# Varying a nanobody against a single-stranded DNA-binding protein

Our target is a single-stranded DNA-binding protein from Gemmatimonadota.

Target sequence: MSRSVNKIILVGHAGRDPEVRETQSGSKVASLSLATNHRVGTGDDAEERTEWHRLTLWNRLALFAEEYVRKGDRVYVEGRLEYDAYERDGVTIPTAEVHVRELVLLSPPKAQESEVAA

Starting nanobody, numbered sequentially along its chain: QVQLQESGGGLVQPGGSLRLSCAASGFTFSDYAMSWVRQAPGEGREWVSSILGSGGFTYYADSVKGRFTIARDNVKNTLYLLMDSLKSDDTAVYYCAKMAMVTIDSSSDFYWGQGTQVTVSS

Modelled complex:
Amino acid sequence: MSRSVNKIILVGHAGRDPEVRETQSGSKVASLSLATNHRVGTGDDAEERTEWHRLTLWNRLALFAEEYVRKGDRVYVEGRLEYDAYERDGVTIPTAEVHVRELVLLSPPKAQESEVAA
Amino acid sequence: QVQLQESGGGLVQPGGSLRLSCAASGFTFSDYAMSWVRQAPGEGREWVSSILGSGGFTYYADSVKGRFTIARDNVKNTLYLLMDSLKSDDTAVYYCAKMAMVTIDSSSDFYWGQGTQVTVSS
Repeated sequence: MSRSVNKIILVGHAGRDPEVRETQSGSKVASLSLATNHRVGTGDDAEERTEWHRLTLWNRLALFAEEYVRKGDRVYVEGRLEYDAYERDGVTIPTAEVHVRELVLLSPPKAQESEVAA
Repeated sequence: QVQLQESGGGLVQPGGSLRLSCAASGFTFSDYAMSWVRQAPGEGREWVSSILGSGGFTYYADSVKGRFTIARDNVKNTLYLLMDSLKSDDTAVYYCAKMAMVTIDSSSDFYWGQGTQVTVSS
């Protein structure tokens, strides 16, 4: 029985349209960059700070993002945080990704008529 | 079929209050995030506030933060927007919206209602 919790929740704006590819096994995967803003400091010394989050979406989530999510859209995501690393010029570069398990589009679809509920 | 019916709009003086309601049917209300979106004359649609299906997280546009409260009653399948300290800039048609969302198991499209007019003027 696991007692660990790994859950990340973000609301922010997409930095660009999602990048979607297919793996050799046939799975769909999308990458999405999400910006969040927050203030650091108080009063007159407060500064706005932007953090960029790398999101990875698989299969159903990837297809949804490809169809509905565009640069500038506000989205809510839940997922798990995963750390990894890569090598560049002999240097290990640590990375962090959010593996998305739920995405809510908080922007009305642009350039497409929304269905009006009866 | 998804049905969303807004009510509670009207004419109110600056500084006044209104409560908007949205009756929802045709889907499992508690499974979906809901939003209020408004459109002022001659302008595009502006997101106002959102609430997740459980009611556990709420989000507000900066322009309404501290003045508006979004709430939902998952037993009555009703979404609410409590609007306090209303200003003339809040004049708009307010739409209840079922947000598009996707999980590991399911996805759903965006829908919105017919809207209810809120007018803030002296």

Every structure here, and every verdict on whether a swap helps, hurts or preserves binding, is computed rather than measured.

## V to W at position 102

We begin with tryptophan in the binder's CDR3, and predicted affinity falls sharply. The original valine nestles against target R60, L61, F64 and L103, with a backbone hydrogen bond to L103. The mutant cannot be placed reliably on the target, probably because the indole is too large for that pocket. The starting nanobody remains our working design.

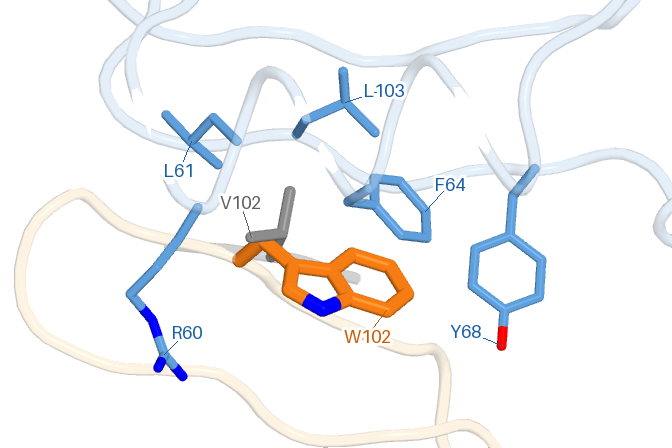
V to W at position 102, with the old side chain gray, the new one orange, and target R60, L61, F64, Y68 and L103 blue. In every panel, a dashed line is a polar contact in that particular model; the description keeps to bonds found in a majority of the models.

## L to I at position 52, Y to A at position 111

This pair leaves predicted affinity about level. In CDR2, isoleucine meets target Y76 as leucine does. In CDR3, alanine gives up the tyrosine's contact with target E115, while nearby binder residues pick up target Y68, L105 and P109, perhaps compensating. We keep neither swap.

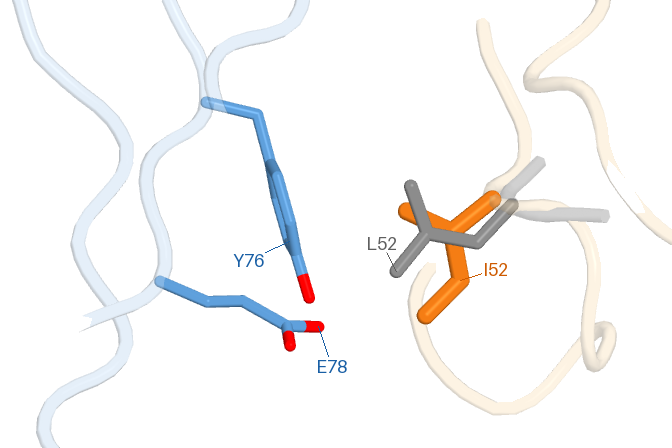
L to I at position 52, beside target Y76 and E78.

## M to I at position 99, A to P at 100, M to E at 101, D to E at 105

Together, these CDR3 swaps bring a large predicted loss. Binder I99 loses the methionine's contact with target L106, and binder P100, lacking an amide hydrogen, loses the backbone bond to target L105. Binder E101 puts negative charge beside target E102, while position 105 keeps its bond to target R60. Any of the first three could contribute.

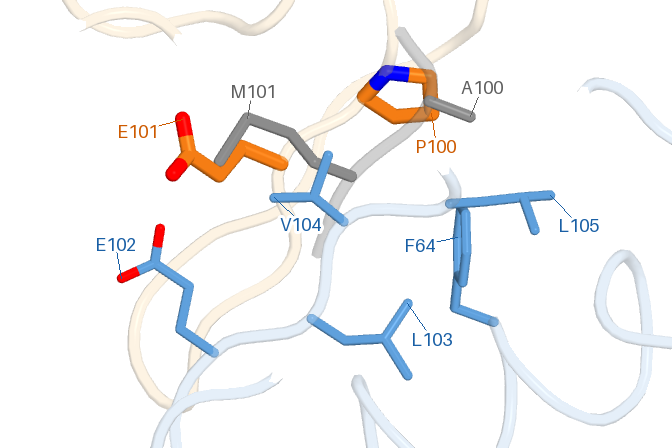
M to E at position 101 and A to P at 100, with target F64 and E102 through L105.

## A to E at position 100

With glutamate here, the modelled interaction gets much weaker. Alanine lies against target F64 and pairs its backbone with target L105, whereas the mutant has no dependable placement. A charged group is probably costly against this hydrophobic patch, and alanine stays.

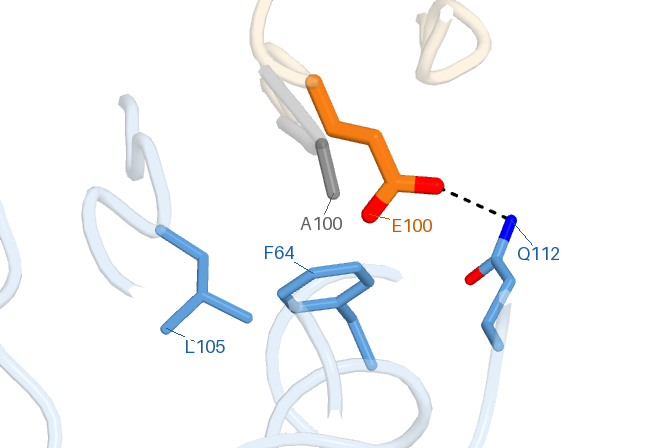
A to E at position 100, near target F64, L105 and Q112.

## V to R at position 102, D to E at 105, S to W at 106, F to V at 110

Predicted affinity is far lower for this CDR3 mutant, and its position on the target is uncertain. A long, charged arginine replaces the pocket valine, and the ring that touches target P108, P109 and S114 is gone. The other two swaps enlarge residues near target R60. We cannot separate their effects.

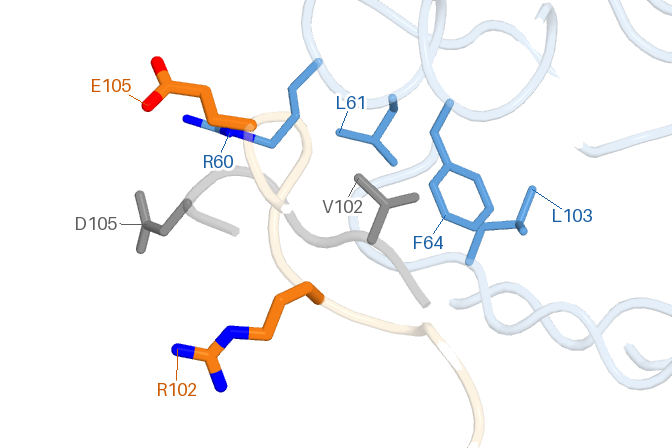
V to R at position 102 and D to E at 105, overlaid on the earlier pose with target R60, L61, F64 and L103.

## Y to K at position 111

Lysine at the end of CDR3 gives a predicted gain. The tyrosine rests against target E115, but lysine holds no lasting contact, even with that acid, so the contacts do not explain the result. This mutant becomes the working design.

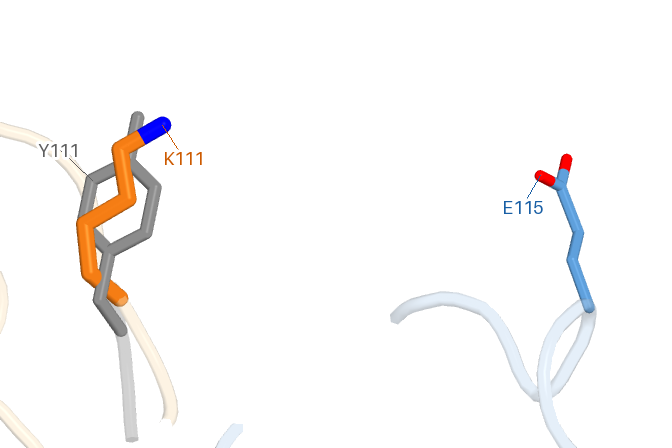
Y to K at position 111, with target E115.

## A to Y at position 100

Predicted affinity falls steeply with tyrosine here. Like alanine in the working design, it touches target F64 and Y68 and bonds to the L105 backbone, and it adds packing against target L105 and P109. However, binder V102 stops packing against target L103, and binder D109 loses its hydrogen bond to target Y68. The ring may push the loop out of place.

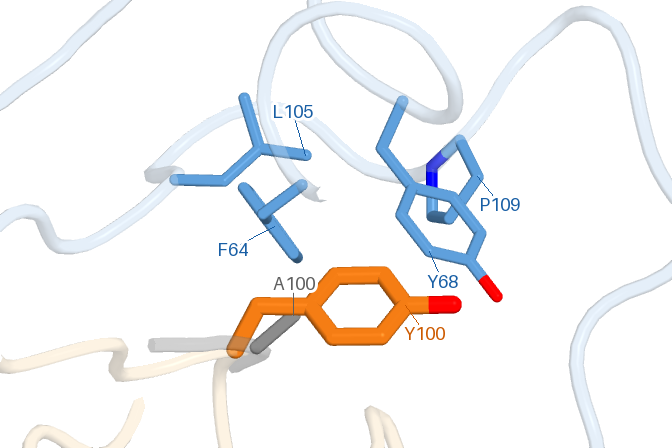
A to Y at position 100, among target F64, Y68, L105 and P109.

## A to L at position 33

This CDR1 swap makes little difference to predicted affinity. Alanine only grazes target V104 and L106, while leucine reaches both, plus target Y76. Other contacts form too, but binder F57 leaves target V11 and binder D109 releases target Y68. The changes may cancel, and the working design stands.

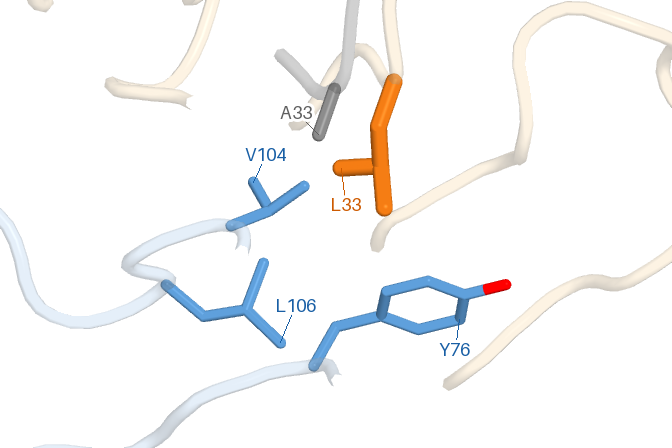
A to L at position 33, facing target Y76, V104 and L106.

## V to P at position 102

Proline here produces a large predicted loss. It still touches target L61 and F64, but loses R60 and L103, including the backbone bond. Binder M101 and I104 also lose contacts. Proline cannot donate a backbone hydrogen bond, which likely disrupts CDR3's pairing with the target strand.

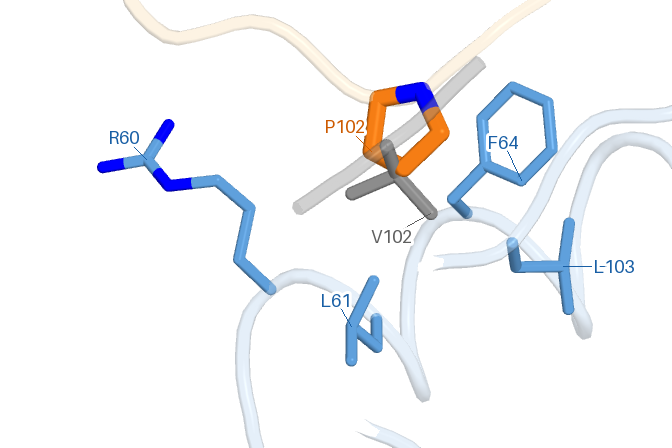
V to P at position 102, with target R60, L61, F64 and L103.

## A to L at position 33, T to D at 103, I to E at 104, D to P at 109

With these swaps combined, the modelled interaction gets stronger. Binder L33 again reaches target Y76, V104 and L106. In CDR3, D103 keeps the contact with target E102, and binder P109 gives up the bond to target Y68. Binder E104 loses a bond to target R60, but retains its packing and backbone bond with target R101 and adds a salt bridge to it. That charge pair may help, though no mutant isolates it. We carry all four forward.

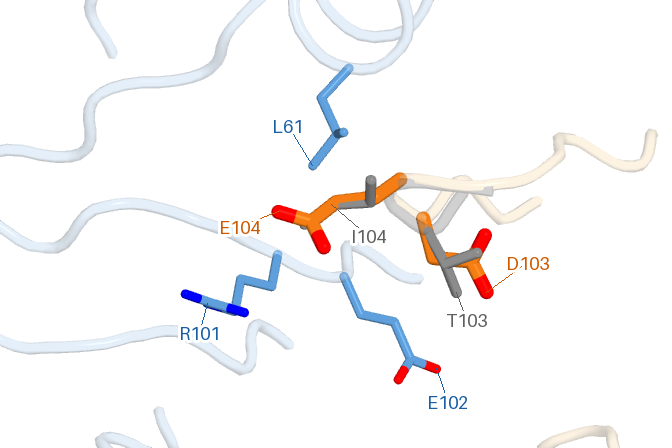
I to E at position 104 and T to D at 103, beside target L61, R101 and E102.

## D to S at position 105, K to Y at position 111

Predicted affinity rises with this CDR3 pair, and both join the working design. Aspartate by now only brushes target R60, whereas serine makes a backbone hydrogen bond to it. Tyrosine, unlike lysine, lies against target V116 and A118. The reverse swap gives a predicted gain in the starting nanobody, so either tyrosine's value depends on its surroundings or serine drives this result.

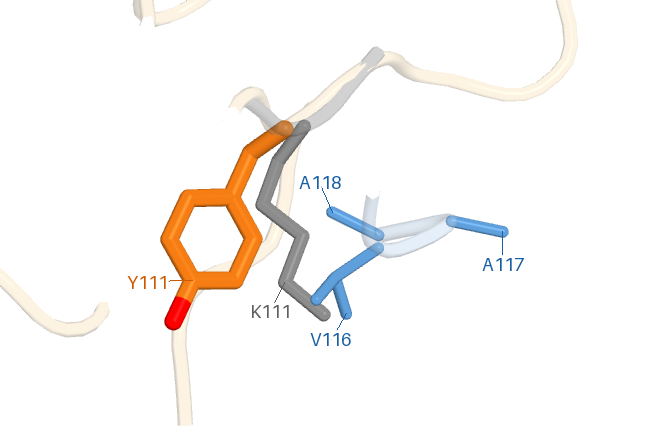
K to Y at position 111, with target V116, A117 and A118.

## S to I at position 50, M to Q at 99, V to Y at 102, E to M at 104

Here the modelled interaction gets far weaker, and no trustworthy complex emerges. In CDR2, isoleucine replaces a serine that skims target L106. In CDR3, polar glutamine replaces the methionine covering target V104 through L106, the pocket valine becomes a bulky ring, and target R101 loses its acidic partner. Several of these could hurt.

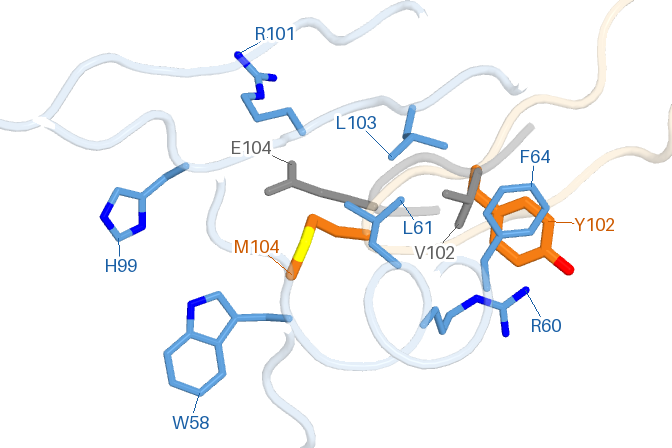
V to Y at position 102 and E to M at 104, with target residues including R60, L61, F64, R101 and L103.

## L to I at position 52, M to Q at 101, F to S at 110, Y to T at 111

This mutant shows a heavy predicted loss, with no reliable binding geometry. The isoleucine appears tolerated earlier, so suspicion falls on the CDR3 swaps. They put polar groups in place of side chains that cover target V104, P108, P109 and V116, plausibly sacrificing hydrophobic contact.

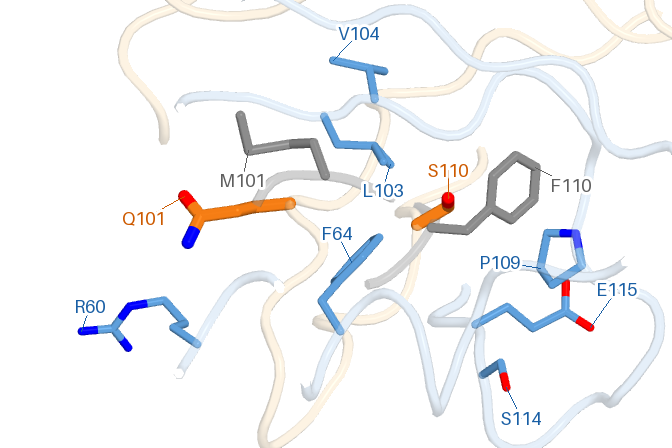
M to Q at position 101 and F to S at 110, overlaid on the earlier pose with target residues including V104, P109 and E115.

## P to M at position 109

Methionine alone leaves predicted affinity much lower. The binder's proline touches target V116, while the mutant's placement is too uncertain to read. Proline's rigidity may help shape this version of CDR3, or methionine may simply fit poorly.

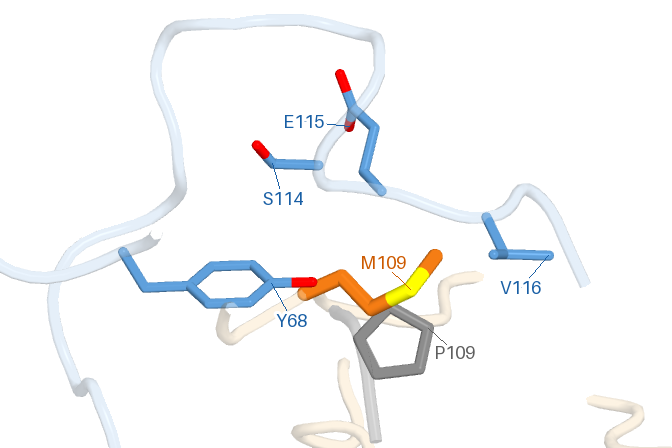
P to M at position 109, overlaid on the earlier pose with target Y68, S114, E115 and V116.

## A to F at position 100, M to I at position 101

These neighbouring swaps cause a large predicted loss. Both positions keep their partners, and phenylalanine adds packing against target L105 and S114. But binder M99 loses target L105, binder F110 loses target P108, and binder D103 sits close to the like-charged target E102. Crowding would fit the tyrosine result at position 100, although isoleucine may contribute.

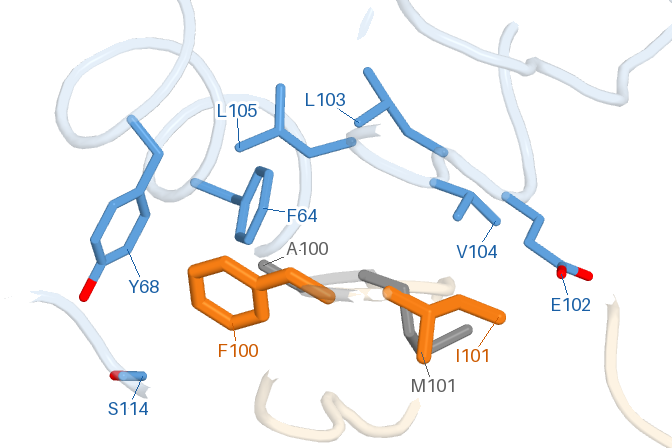
A to F at position 100 and M to I at 101, with target residues including F64, Y68, E102, V104 and L105.

## L to G at position 52, M to Y at 99, V to P at 102, F to A at 110

Predicted affinity falls a long way, and this mutant finds no convincing placement. Glycine and alanine remove side chains that meet target Y76 and target P108 and P109, respectively, while tyrosine replaces a flexible methionine beside target V104 through L106. Proline at position 102, already damaging alone, could be enough to explain the result.

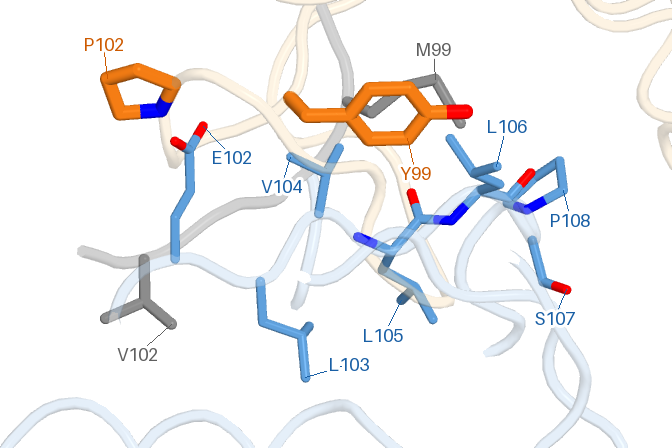
V to P at position 102 and M to Y at 99, overlaid on the earlier pose with target E102 through P108.

## D to S at position 103, E to D at position 104

The modelled interaction is essentially unchanged by this pair. Serine still touches target E102. The shorter acid at position 104 loses its packing against target R101 but preserves the salt bridge and backbone bond, suggesting that either acid can serve. We keep the working design.

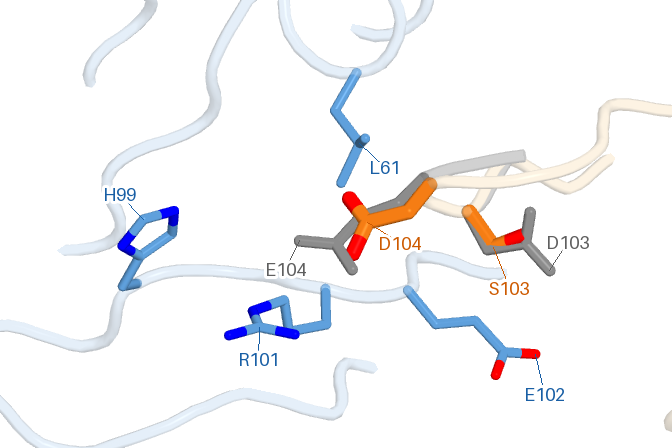
E to D at position 104 and D to S at 103, near target L61, H99, R101 and E102.

## What this target wants from a binder

Our best design carries A to L at position 33, T to D at 103, I to E at 104, D to S at 105 and D to P at 109. Its predicted affinity is far higher than the starting nanobody's, and its interface is modelled with confidence.

Final sequence: QVQLQESGGGLVQPGGSLRLSCAASGFTFSDYLMSWVRQAPGEGREWVSSILGSGGFTYYADSVKGRFTIARDNVKNTLYLLMDSLKSDDTAVYYCAKMAMVDESSSSPFYWGQGTQVTVSS

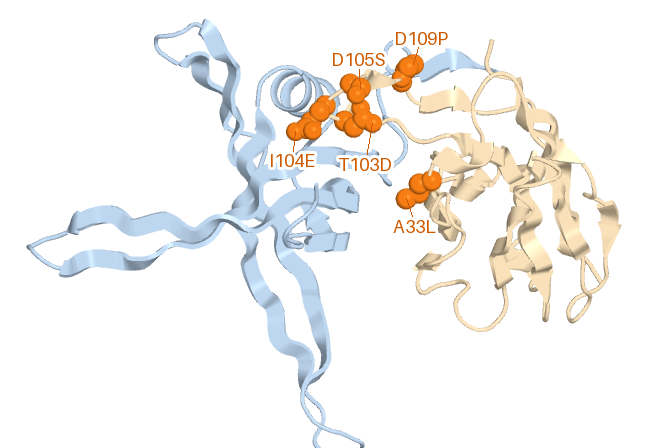
The whole final complex, with the target pale blue, the binder pale orange and side chains that differ from the start as orange spheres.

The predictions favor a CDR3 whose backbone, at positions 100, 102 and 104, pairs with the target strand at L105, L103 and R101. That means a small alanine at 100, a compact hydrophobic valine at 102 against the target helix, and probably an acid at 104.

Around this core, they favor hydrophobic methionines at binder positions 99 and 101, proline at 109 and phenylalanine at 110, with binder Y111 and W112 lying along the target's tail. Apart from the proline, support for these comes from contacts or combined swaps, and position 111 appears adaptable, as do 52 and 103.

They disfavor bulk or charge at position 100, and large rings or proline at 102. Extra contacts alone do not ensure a predicted gain, especially when neighbouring residues lose theirs.